The target is the cell division protein BolA from Cellvibrionales.

Target sequence: MESSVRLEINKLLEKQFPNCKIKVEGDNGHYGIDITGEIFSGLNSVKRQQSVYQVINDYIKNGTIHAVIIKACTPDEI

Starting antibody Fv, numbered sequentially along each chain: VH: QVQLQESGPGLVQPSQSLSITCTVSGFSLSFSEVHWVRQSPGKGLEWLGVILGDGIEEYNAAFISRLSISKDNSKSQVFFKMNSLQTNDTAIYFCVRDSAPYPGPDYWGQGTLVTVSA VL: DVLMTQTPLSLPVSLGDQASISCRSSQTLLFANGNTYLEWYLQKPGQSPKLLIYKASNRVSGVPDRFSGSGSGTDFTLKISRVEAADLGVYYCFQEGYDNFTFGGGTKLEIK

Modelled complex:
């Protein structure tokens, strides 16, 4: 059940961010998302987080995601 | 309905610290950003900083040495503290919600006037 | 910091006129994700700023269609097709793409 949510999040992110490296960790409503791509170039952390929140918004609204930590970077920032 | 309300001291003496509490309702602090903005006759609108849903803080570089923002998600409160006030820090201070799906910072509190006077 | 320059500083009009307000940014506000992070606010006397336009051209729900935003890159325009008394006040442009979020200096829309 919990691994299914992590996999679903990963699928949503891969669909929306096809040119990014994506790593999703966590369970029990607490997830970490590492995402790397040039799509974040020049963009501040607020807009980076919001772009991820939009993708997972349904899971936030229904309470499946309780807390999330997002690390969104360009390749140069790794 | 989304609401934000600032509560501050009104009058502060030079060199003292300013503390303002922003109490919010109608949205969750866990997945929203709250900005702090001030308005003064000399400098217009100035962005001061933001606290993100996950607790990350970002500050205007001009203020980073004397400003801290924190929050308590369970109390629906955001806390603003600025040290070493000077008379040119006299301004109306606002907290502002940033909504994830669409608009930029969209809901503003009424603002609280802070006067720095000897 | 991204400098936001508004012109004119004051714009006197008659009711019913079209008004046009310019905002120029020192850096492009078009980002790699295809979004343009430019907002317009109206502040009426004694009130907090109210968001009118986000992402350069999108009206917030409830904003009349006589308000339109245009532009991309570094040059932006807010147009009001038929100015009403409720439209008077100070208009600010605002960028939220870069680290230090910055406002324009404001344009006061006032009666001739």
């Amino acid at each position: 059940m919990e691994s299914s949510v992590r996999l679903e999040i990963n699928k949503l992110l891969e669909k929306q961010f096809p040119n990014c490296k994506i790593k999703v960790e966590g369970d029990n409503g607490h997830y970490g998302i590492d995402i790397t791509g040039e799509i974040f170039s020049g963009l501040n952390s607020v807009k980076r987080q919001q772009s991820v929140y939009q993708v997972i918004n349904d899971y936030i609204k229904n309470g499946t995601i309780h807390a999330v930590i997002i690390k969104a970077c360009t390749p140069d920032e790794i | 309905q989304v609401q934000l309300q600032e509560s501050g001291p009104g009058l502060v003496q030079p060199s003292q610290s300013l503390s303002i509490t922003c109490t919010v309702s109608g949205f969750s602090l866990s997945f929203s950003e709250v900005h702090w903005v001030r308005q003064s006759p000399g400098k217009g609108l100035e962005w001061l900083g933001v606290i993100l849903g996950d607790g990350i803080e970002e500050y205007n570089a001009a203020f980073i040495s004397r400003l801290s923002i924190s929050k308590d998600n369970s109390k629906s409160q955001v806390f603003f503290k600025m040290n070493s006030l000077q008379t040119n820090d006299t301004a109306i201070y606002f907290c502002v919600r940033d909504s994830a799906p669409y608009p930029g910072p969209d809901y503003w509190g009424q603002g609280t006037l802070v006067t720095v006077s000897a | 910091d991204v400098l936001m320059t508004q012109t004119p500083l004051s714009l006197p009009v008659s009711l019913g006129d079209q008004a046009s307000i310019s905002c120029r940014s020192s850096q492009t506000l078009l980002f790699a994700n295809g979004n343009t992070y430019l907002e317009w606010y109206l502040q009426k006397p004694g009130q907090s700023p109210k968001l009118l336009i986000y992402k350069a051209s999108n009206r917030v729900s409830g904003v009349p269609d006589r308000f339109s935003g245009s532009g991309s890159g570094t040059d932006f325009t807010l147009k009001i097709s038929r100015v009403e008394a409720a439209d008077l006040g100070v208009y600010y442009c605002f960028q939220e793409g870069y680290d230090n979020f910055t406002f324009g200096g404001g344009t006061k829309l006032e009666i001739k």

All structures and outcomes here are computed predictions, and none has been tested in the lab.

The first design combined VL G97->Y and VL Y98->L in CDR-L3, and predicted affinity fell sharply. In the starting antibody, which served as the first reference, both positions made backbone hydrogen bonds with N44 in a target loop. After the changes, the complex could not be modelled with confidence. Glycine allows backbone shapes that other residues resist, so tyrosine may have distorted the loop, though the two changes were not tested separately.

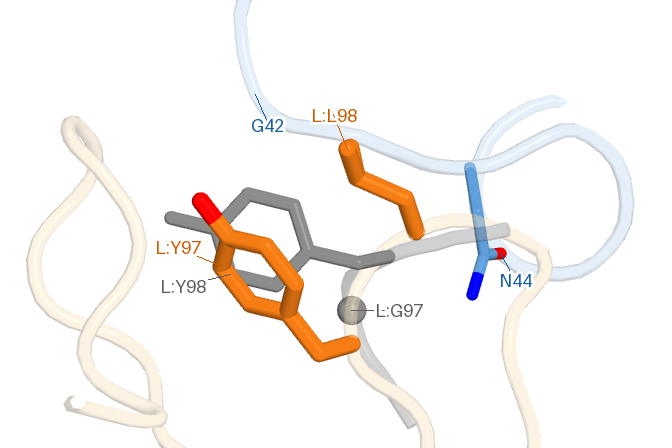
VL G97->Y and VL Y98->L near target G42 and N44, with old side chains in gray, new ones in orange and target residues in blue. In every panel, a dashed line is a polar contact in that particular model; some don't hold up in repeat predictions, and the text doesn't count them.

Next came VH F31->S in CDR-H1 with VH I56->L in CDR-H2, a pair predicted to be detrimental to binding. The phenylalanine had rested against target Y53 and I60, whereas serine only grazed N57, I60 and K61. VH L56 made closer contact with target Q49, but the backbone bond from VL Y98 to target N44 disappeared. Removing an aromatic ring from a hydrophobic patch seemed the likeliest cost.

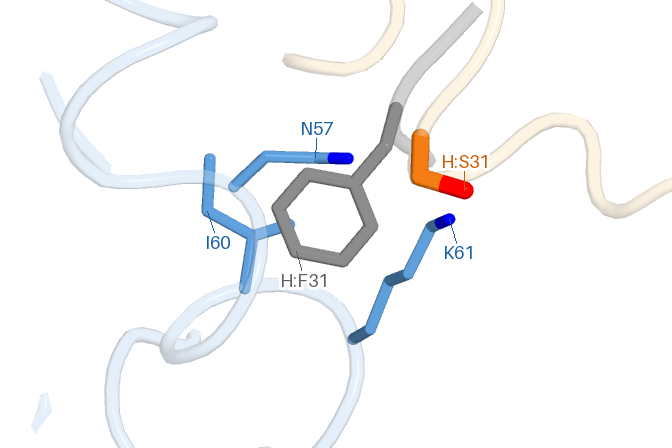
VH F31->S beside target N57, I60 and K61, with the old binder overlaid on the new pose.

According to the structural model, VL Y98->S left binding about the same. Serine kept the backbone hydrogen bond to target N44. A bond made through the main chain does not need a tyrosine ring, which probably explains the tolerance. The starting antibody remained the reference.

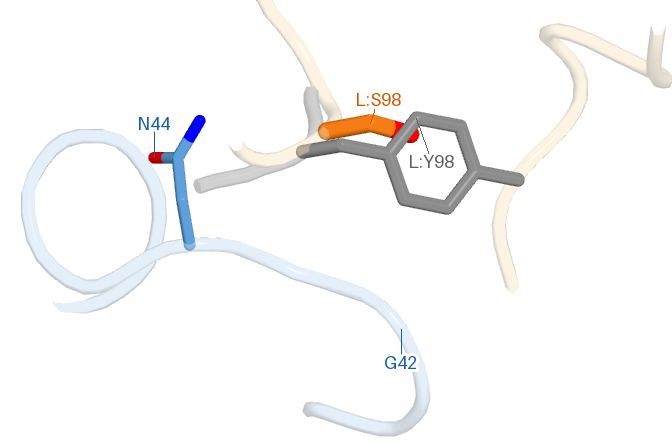
VL Y98->S shown with target G42 and N44.

Predicted affinity for the VL E96->D variant went up, making it the new reference. Like glutamate, this CDR-L3 aspartate formed a salt bridge with target K47 and a backbone hydrogen bond to N44. Elsewhere, VL A32 and VL N33 eased away from target I39, and VL G97 lost its main-chain pairing with N44. A shorter acid may hold the lysine with less flexibility to give up, but the contacts alone did not explain the gain.

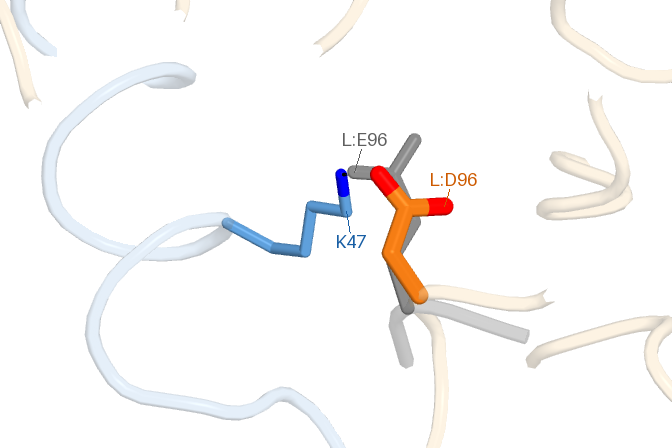
VL E96->D next to target K47.

On that background, VL Y98->D was predicted to be neutral for binding and was not kept. The tyrosine now only brushed target N44, while aspartate restored the backbone hydrogen bond, and VH E58 settled closer to target S45. Once again, a small polar residue served about as well as the ring.

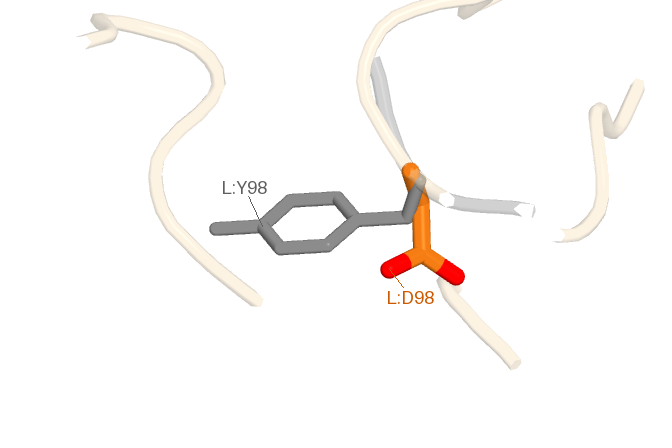
VL Y98->D, with no target residue near enough to be drawn.

In the model, VH S99->L in CDR-H3 decreased binding. Serine and leucine both made only glancing contact with target Q50, so the contacts offered no clear reason. The larger hydrophobic side chain found no new partner and may have disturbed the loop.

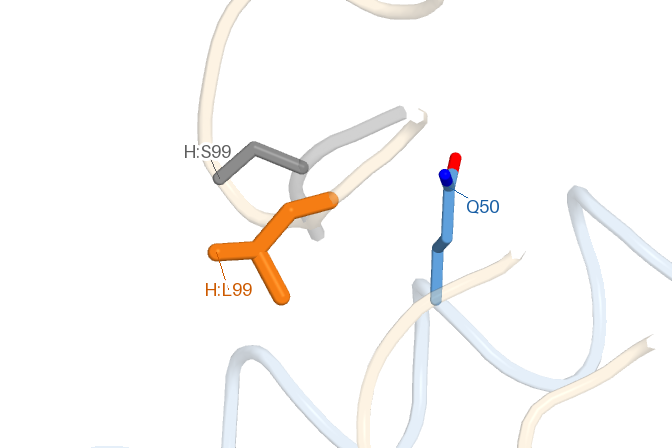
VH S99->L alongside target Q50.

With VH F31->L and VL F31->D together, predicted affinity dropped steeply. In the current reference, VH F31 lay across target Y53, I60 and the stretch from I65 to V68, of which leucine retained only I60. In CDR-L1, VL F31 had covered target G42 and L43, while aspartate hardly reached L43. VL G97 also lost its bond to target N44. New contacts, including a hydrogen bond from VH S30 to the backbone of target H66, evidently could not make up for the combined losses.

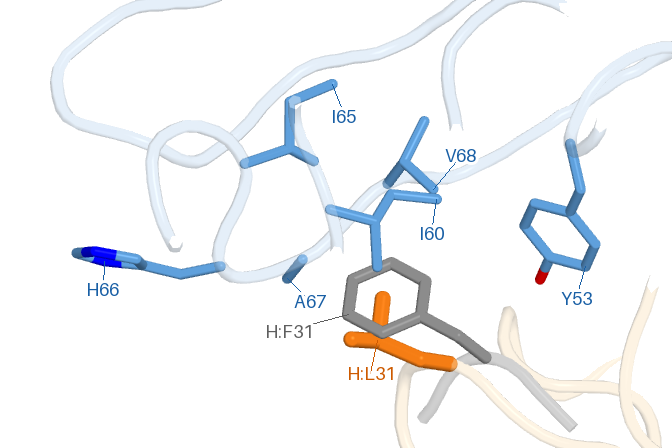
VH F31->L among target Y53, I60, I65, H66, A67 and V68.

Pairing VH I56->L with VH A100->L was predicted to be beneficial, and both changes entered the reference. In CDR-H3, alanine had touched target Q50, whereas leucine reached farther along the helix to Q54 and on to N57. VH 56 stayed peripheral, trading a faint contact with target Q49 for one with S45. VH E58 and VL F101 also drew closer to target S45 and V46, respectively. The added reach at VH 100 was a plausible cause, although neither change was tried alone.

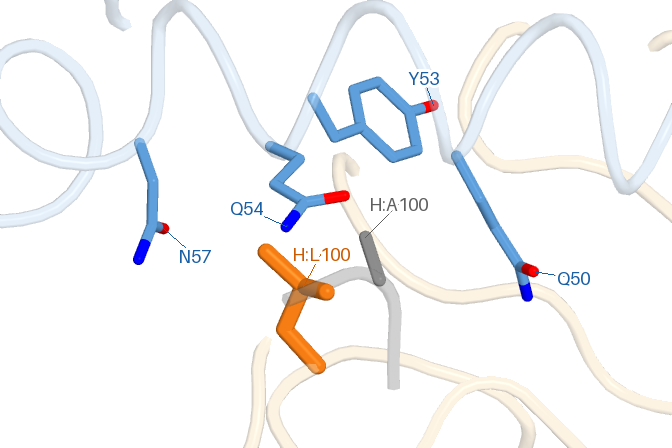
VH A100->L with target Q50, Y53, Q54 and N57.

The model indicated that VH D98->G with VH L100->S decreased binding. Glycine gave up the aspartate's hydrogen bond to target Q50, and serine touched Y53 in place of the leucine's Q54 and N57. Trimming both side chains probably left CDR-H3 more flexible and less able to cover the helix.

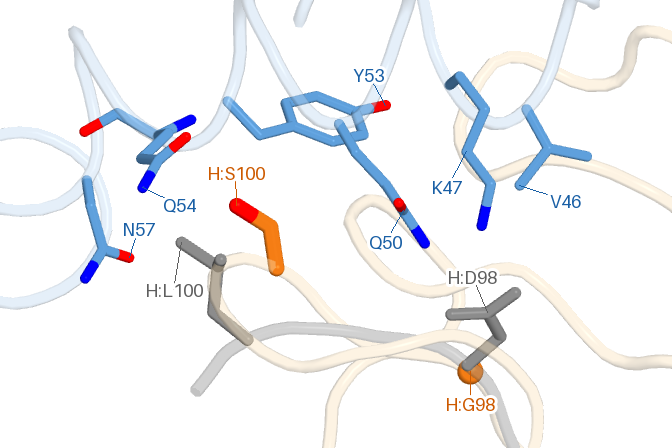
VH D98->G and VH L100->S facing target V46, K47, Q50, Y53, Q54 and N57.

Predicted affinity went down for the design carrying VH D54->I and VL N33->S. In CDR-H2, the aspartate had hydrogen-bonded to target Q49 and lain against I69. Isoleucine, whose side chain cannot form such a bond, only skimmed Q49, Y53 and V68. In CDR-L1, serine weakened a contact with target I39 that VL N33 had by then regained. Either loss could have contributed.

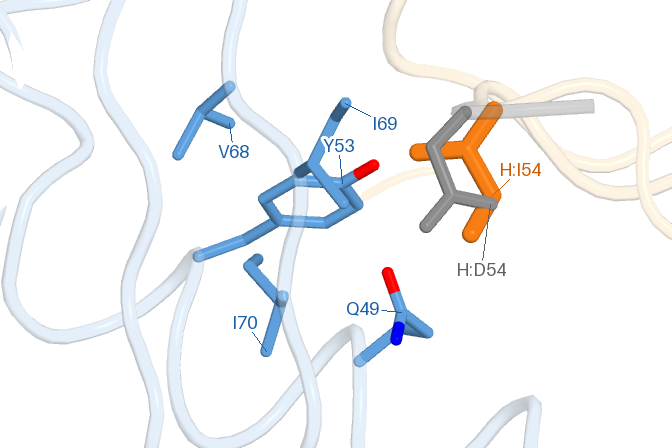
VH D54->I near target Q49, Y53, V68, I69 and I70.

For modelled binding, VH D98->E was detrimental. The longer acid exchanged the hydrogen bond with target Q50 for a salt bridge with K47. That lysine already had a partner in VL D96, so another acid may have added little while crowding negative charges together. A new salt bridge did not guarantee a better prediction.

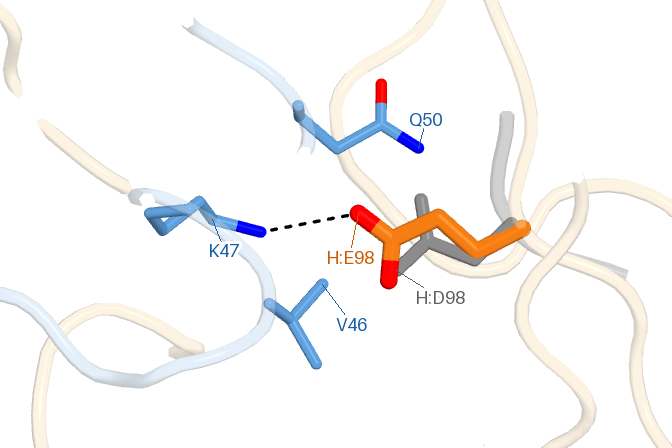
VH D98->E with target V46, K47 and Q50.

According to the model, VH E33->A with VL F31->N increased binding, and this design became the reference. The CDR-H1 alanine gave up the glutamate's contact with target V46 and its hydrogen bond to Q50. The asparagine replaced the ring's contacts with a hydrogen bond to the backbone of target G42.

Elsewhere, VH D54 gained a hydrogen bond to the backbone of target I70, a backbone bond to target N44 passed from VL G97 to VL Y98, and VL Y37 left target L43. Removing an acid from beside a valine may have helped, as may the new backbone bonds, but the credit could not be divided.

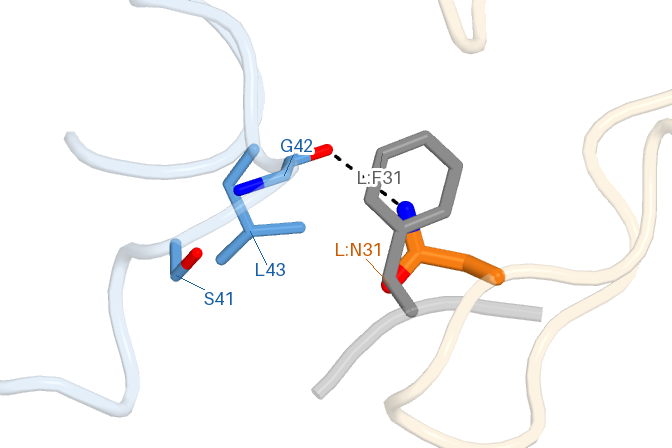
VL F31->N beside target S41, G42 and L43.

Predicted affinity for the VH D54->N variant went down. Asparagine still hydrogen-bonded to target Q49, but its backbone partner was V68 instead of I70, and it lay against Y53 and V68 instead of I69. VH F31 shifted too, losing target Y53, I65 and H66 while picking up K61. An amide donates hydrogen bonds as well as accepting them, which may have favored a different alignment along the strand and displaced the ring.

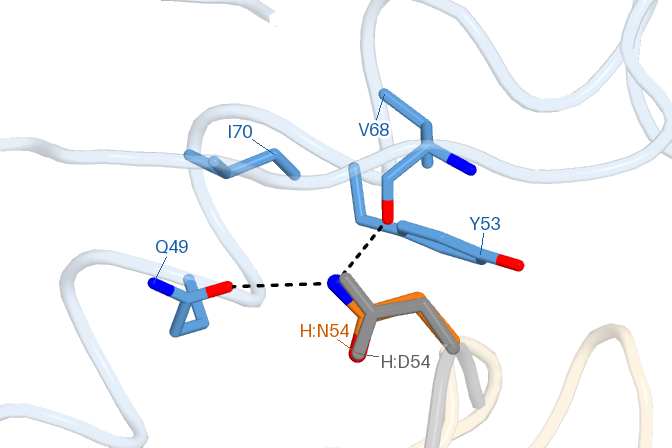
VH D54->N with target Q49, Y53, V68 and I70, the old binder superimposed on the new pose.

The CDR-H1 change VH S30->T was neutral for predicted binding, so the reference stood. Serine had lightly touched target Y53 and H66, and threonine leaned against A67. The extra methyl group appeared to fit without adding much.

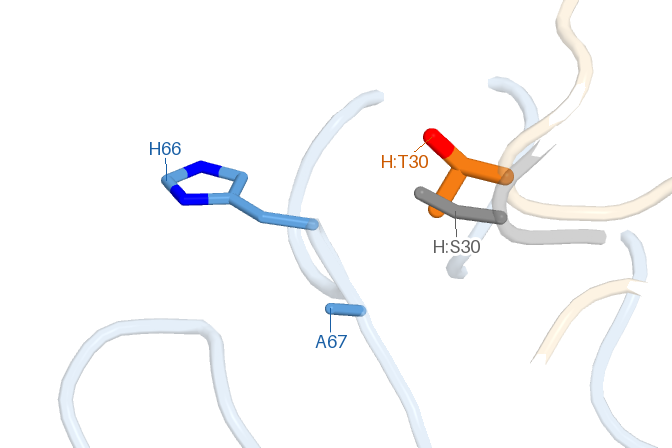
VH S30->T next to target H66 and A67.

In the model, VH H35->R with VL Y98->W decreased binding. The CDR-H1 histidine had just reached target V46, while arginine put a positive charge near K47. Tryptophan lost the backbone bond to target N44. CDR-H3 also rearranged, with VH D98 releasing target Q50 and VH P101 meeting Y53 and Q54. Charge repulsion was a reasonable suspect, though the bulky tryptophan could have shared the blame.

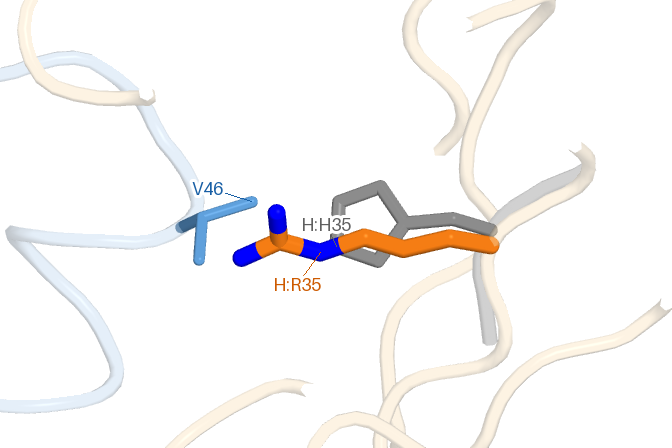
VH H35->R near target V46.

Predicted affinity stayed about the same with VH E58->N and VH L100->Q, and neither was kept. The CDR-H2 asparagine preserved the hydrogen bond to target S45, suggesting that a charge was unnecessary there. Glutamine lay against target Q50 and Y53, where the reference leucine now covered Y53 and Q54. VH D98 lost its bond to Q50, but VH P101 made a backbone bond to that target residue and contacted Y53 and Q54, perhaps compensating.

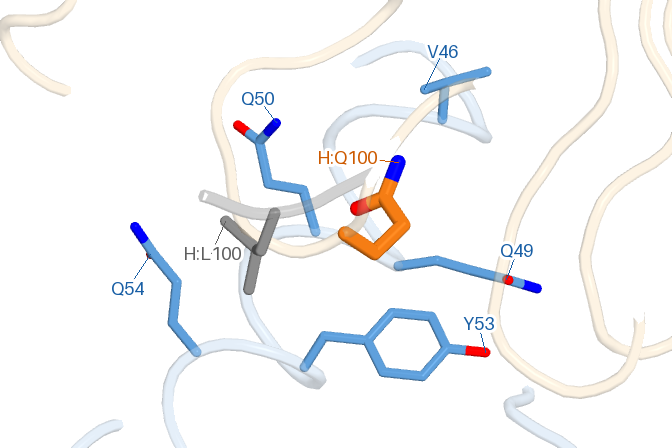
VH L100->Q with target V46, Q49, Q50, Y53 and Q54.

The combination of VH H35->M and VL Y37->D was predicted to be neutral and left the reference unchanged. Methionine made no consistent contact with the target. In CDR-L1, aspartate kept the tyrosine's contact with target K47 and added a salt bridge. VH P101 again took over from VH D98 in bonding to target Q50. As before, an extra acid at the lysine came with no overall gain.

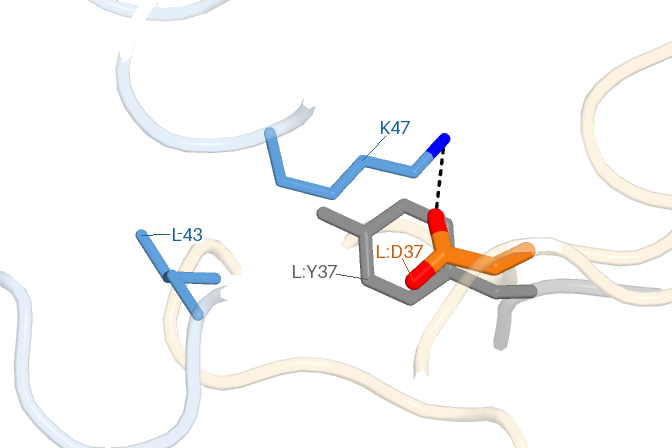
VL Y37->D beside target L43 and K47.

The best design overall carried VH E33->A, VH I56->L, VH A100->L, VL F31->N and VL E96->D. It was predicted to bind far better than the starting antibody, with a confidently modelled interface.

Final sequence: VH: QVQLQESGPGLVQPSQSLSITCTVSGFSLSFSAVHWVRQSPGKGLEWLGVILGDGLEEYNAAFISRLSISKDNSKSQVFFKMNSLQTNDTAIYFCVRDSLPYPGPDYWGQGTLVTVSA VL: DVLMTQTPLSLPVSLGDQASISCRSSQTLLNANGNTYLEWYLQKPGQSPKLLIYKASNRVSGVPDRFSGSGSGTDFTLKISRVEAADLGVYYCFQDGYDNFTFGGGTKLEIK

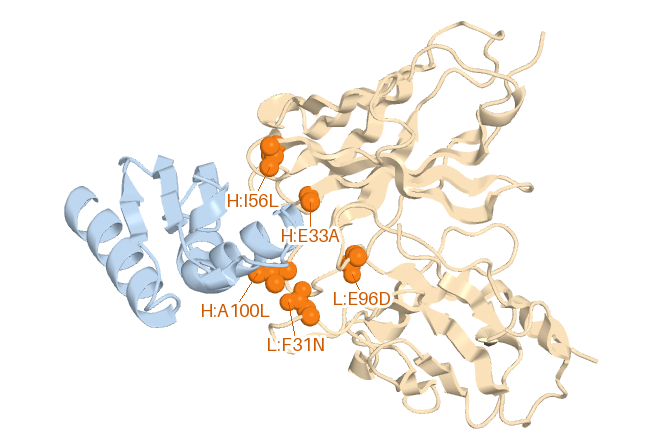
The final complex, with the target in pale blue, the binder in pale orange and side chains that differ from the start as orange spheres.

On the heavy chain, the predictions favored an aromatic ring at VH 31, spread over target Y53, I60 and I65 to V68. They also favored aspartate at VH 54, bonding to target Q49 and the I70 backbone, where even asparagine fell short. Along the target helix, hydrophobic VH V50 and VH L52 covered V46, a hydrogen-bonding side chain at VH 58 met S45, and a fairly long one at VH 100 reached Y53. Aspartate was preferred to glutamate at VH 98, although its bond to target Q50 could be replaced.

On the light chain, they favored a short acid at VL 96 for target K47, with CDR-L3 holding target N44 through backbone bonds. Glycine remained the safe choice at VL 97, while VL 98 tolerated small polar residues. Asparagine at VL 31, bonding to the target G42 backbone, did well in combination with alanine at VH 33.

The predictions argued against leucine at VH 99 and, less conclusively because the changes came in pairs, against shrinking VH F31, adding bulk at VL 97 or VL 98, or placing a positive charge near target K47. Further acids around that lysine brought no predicted benefit.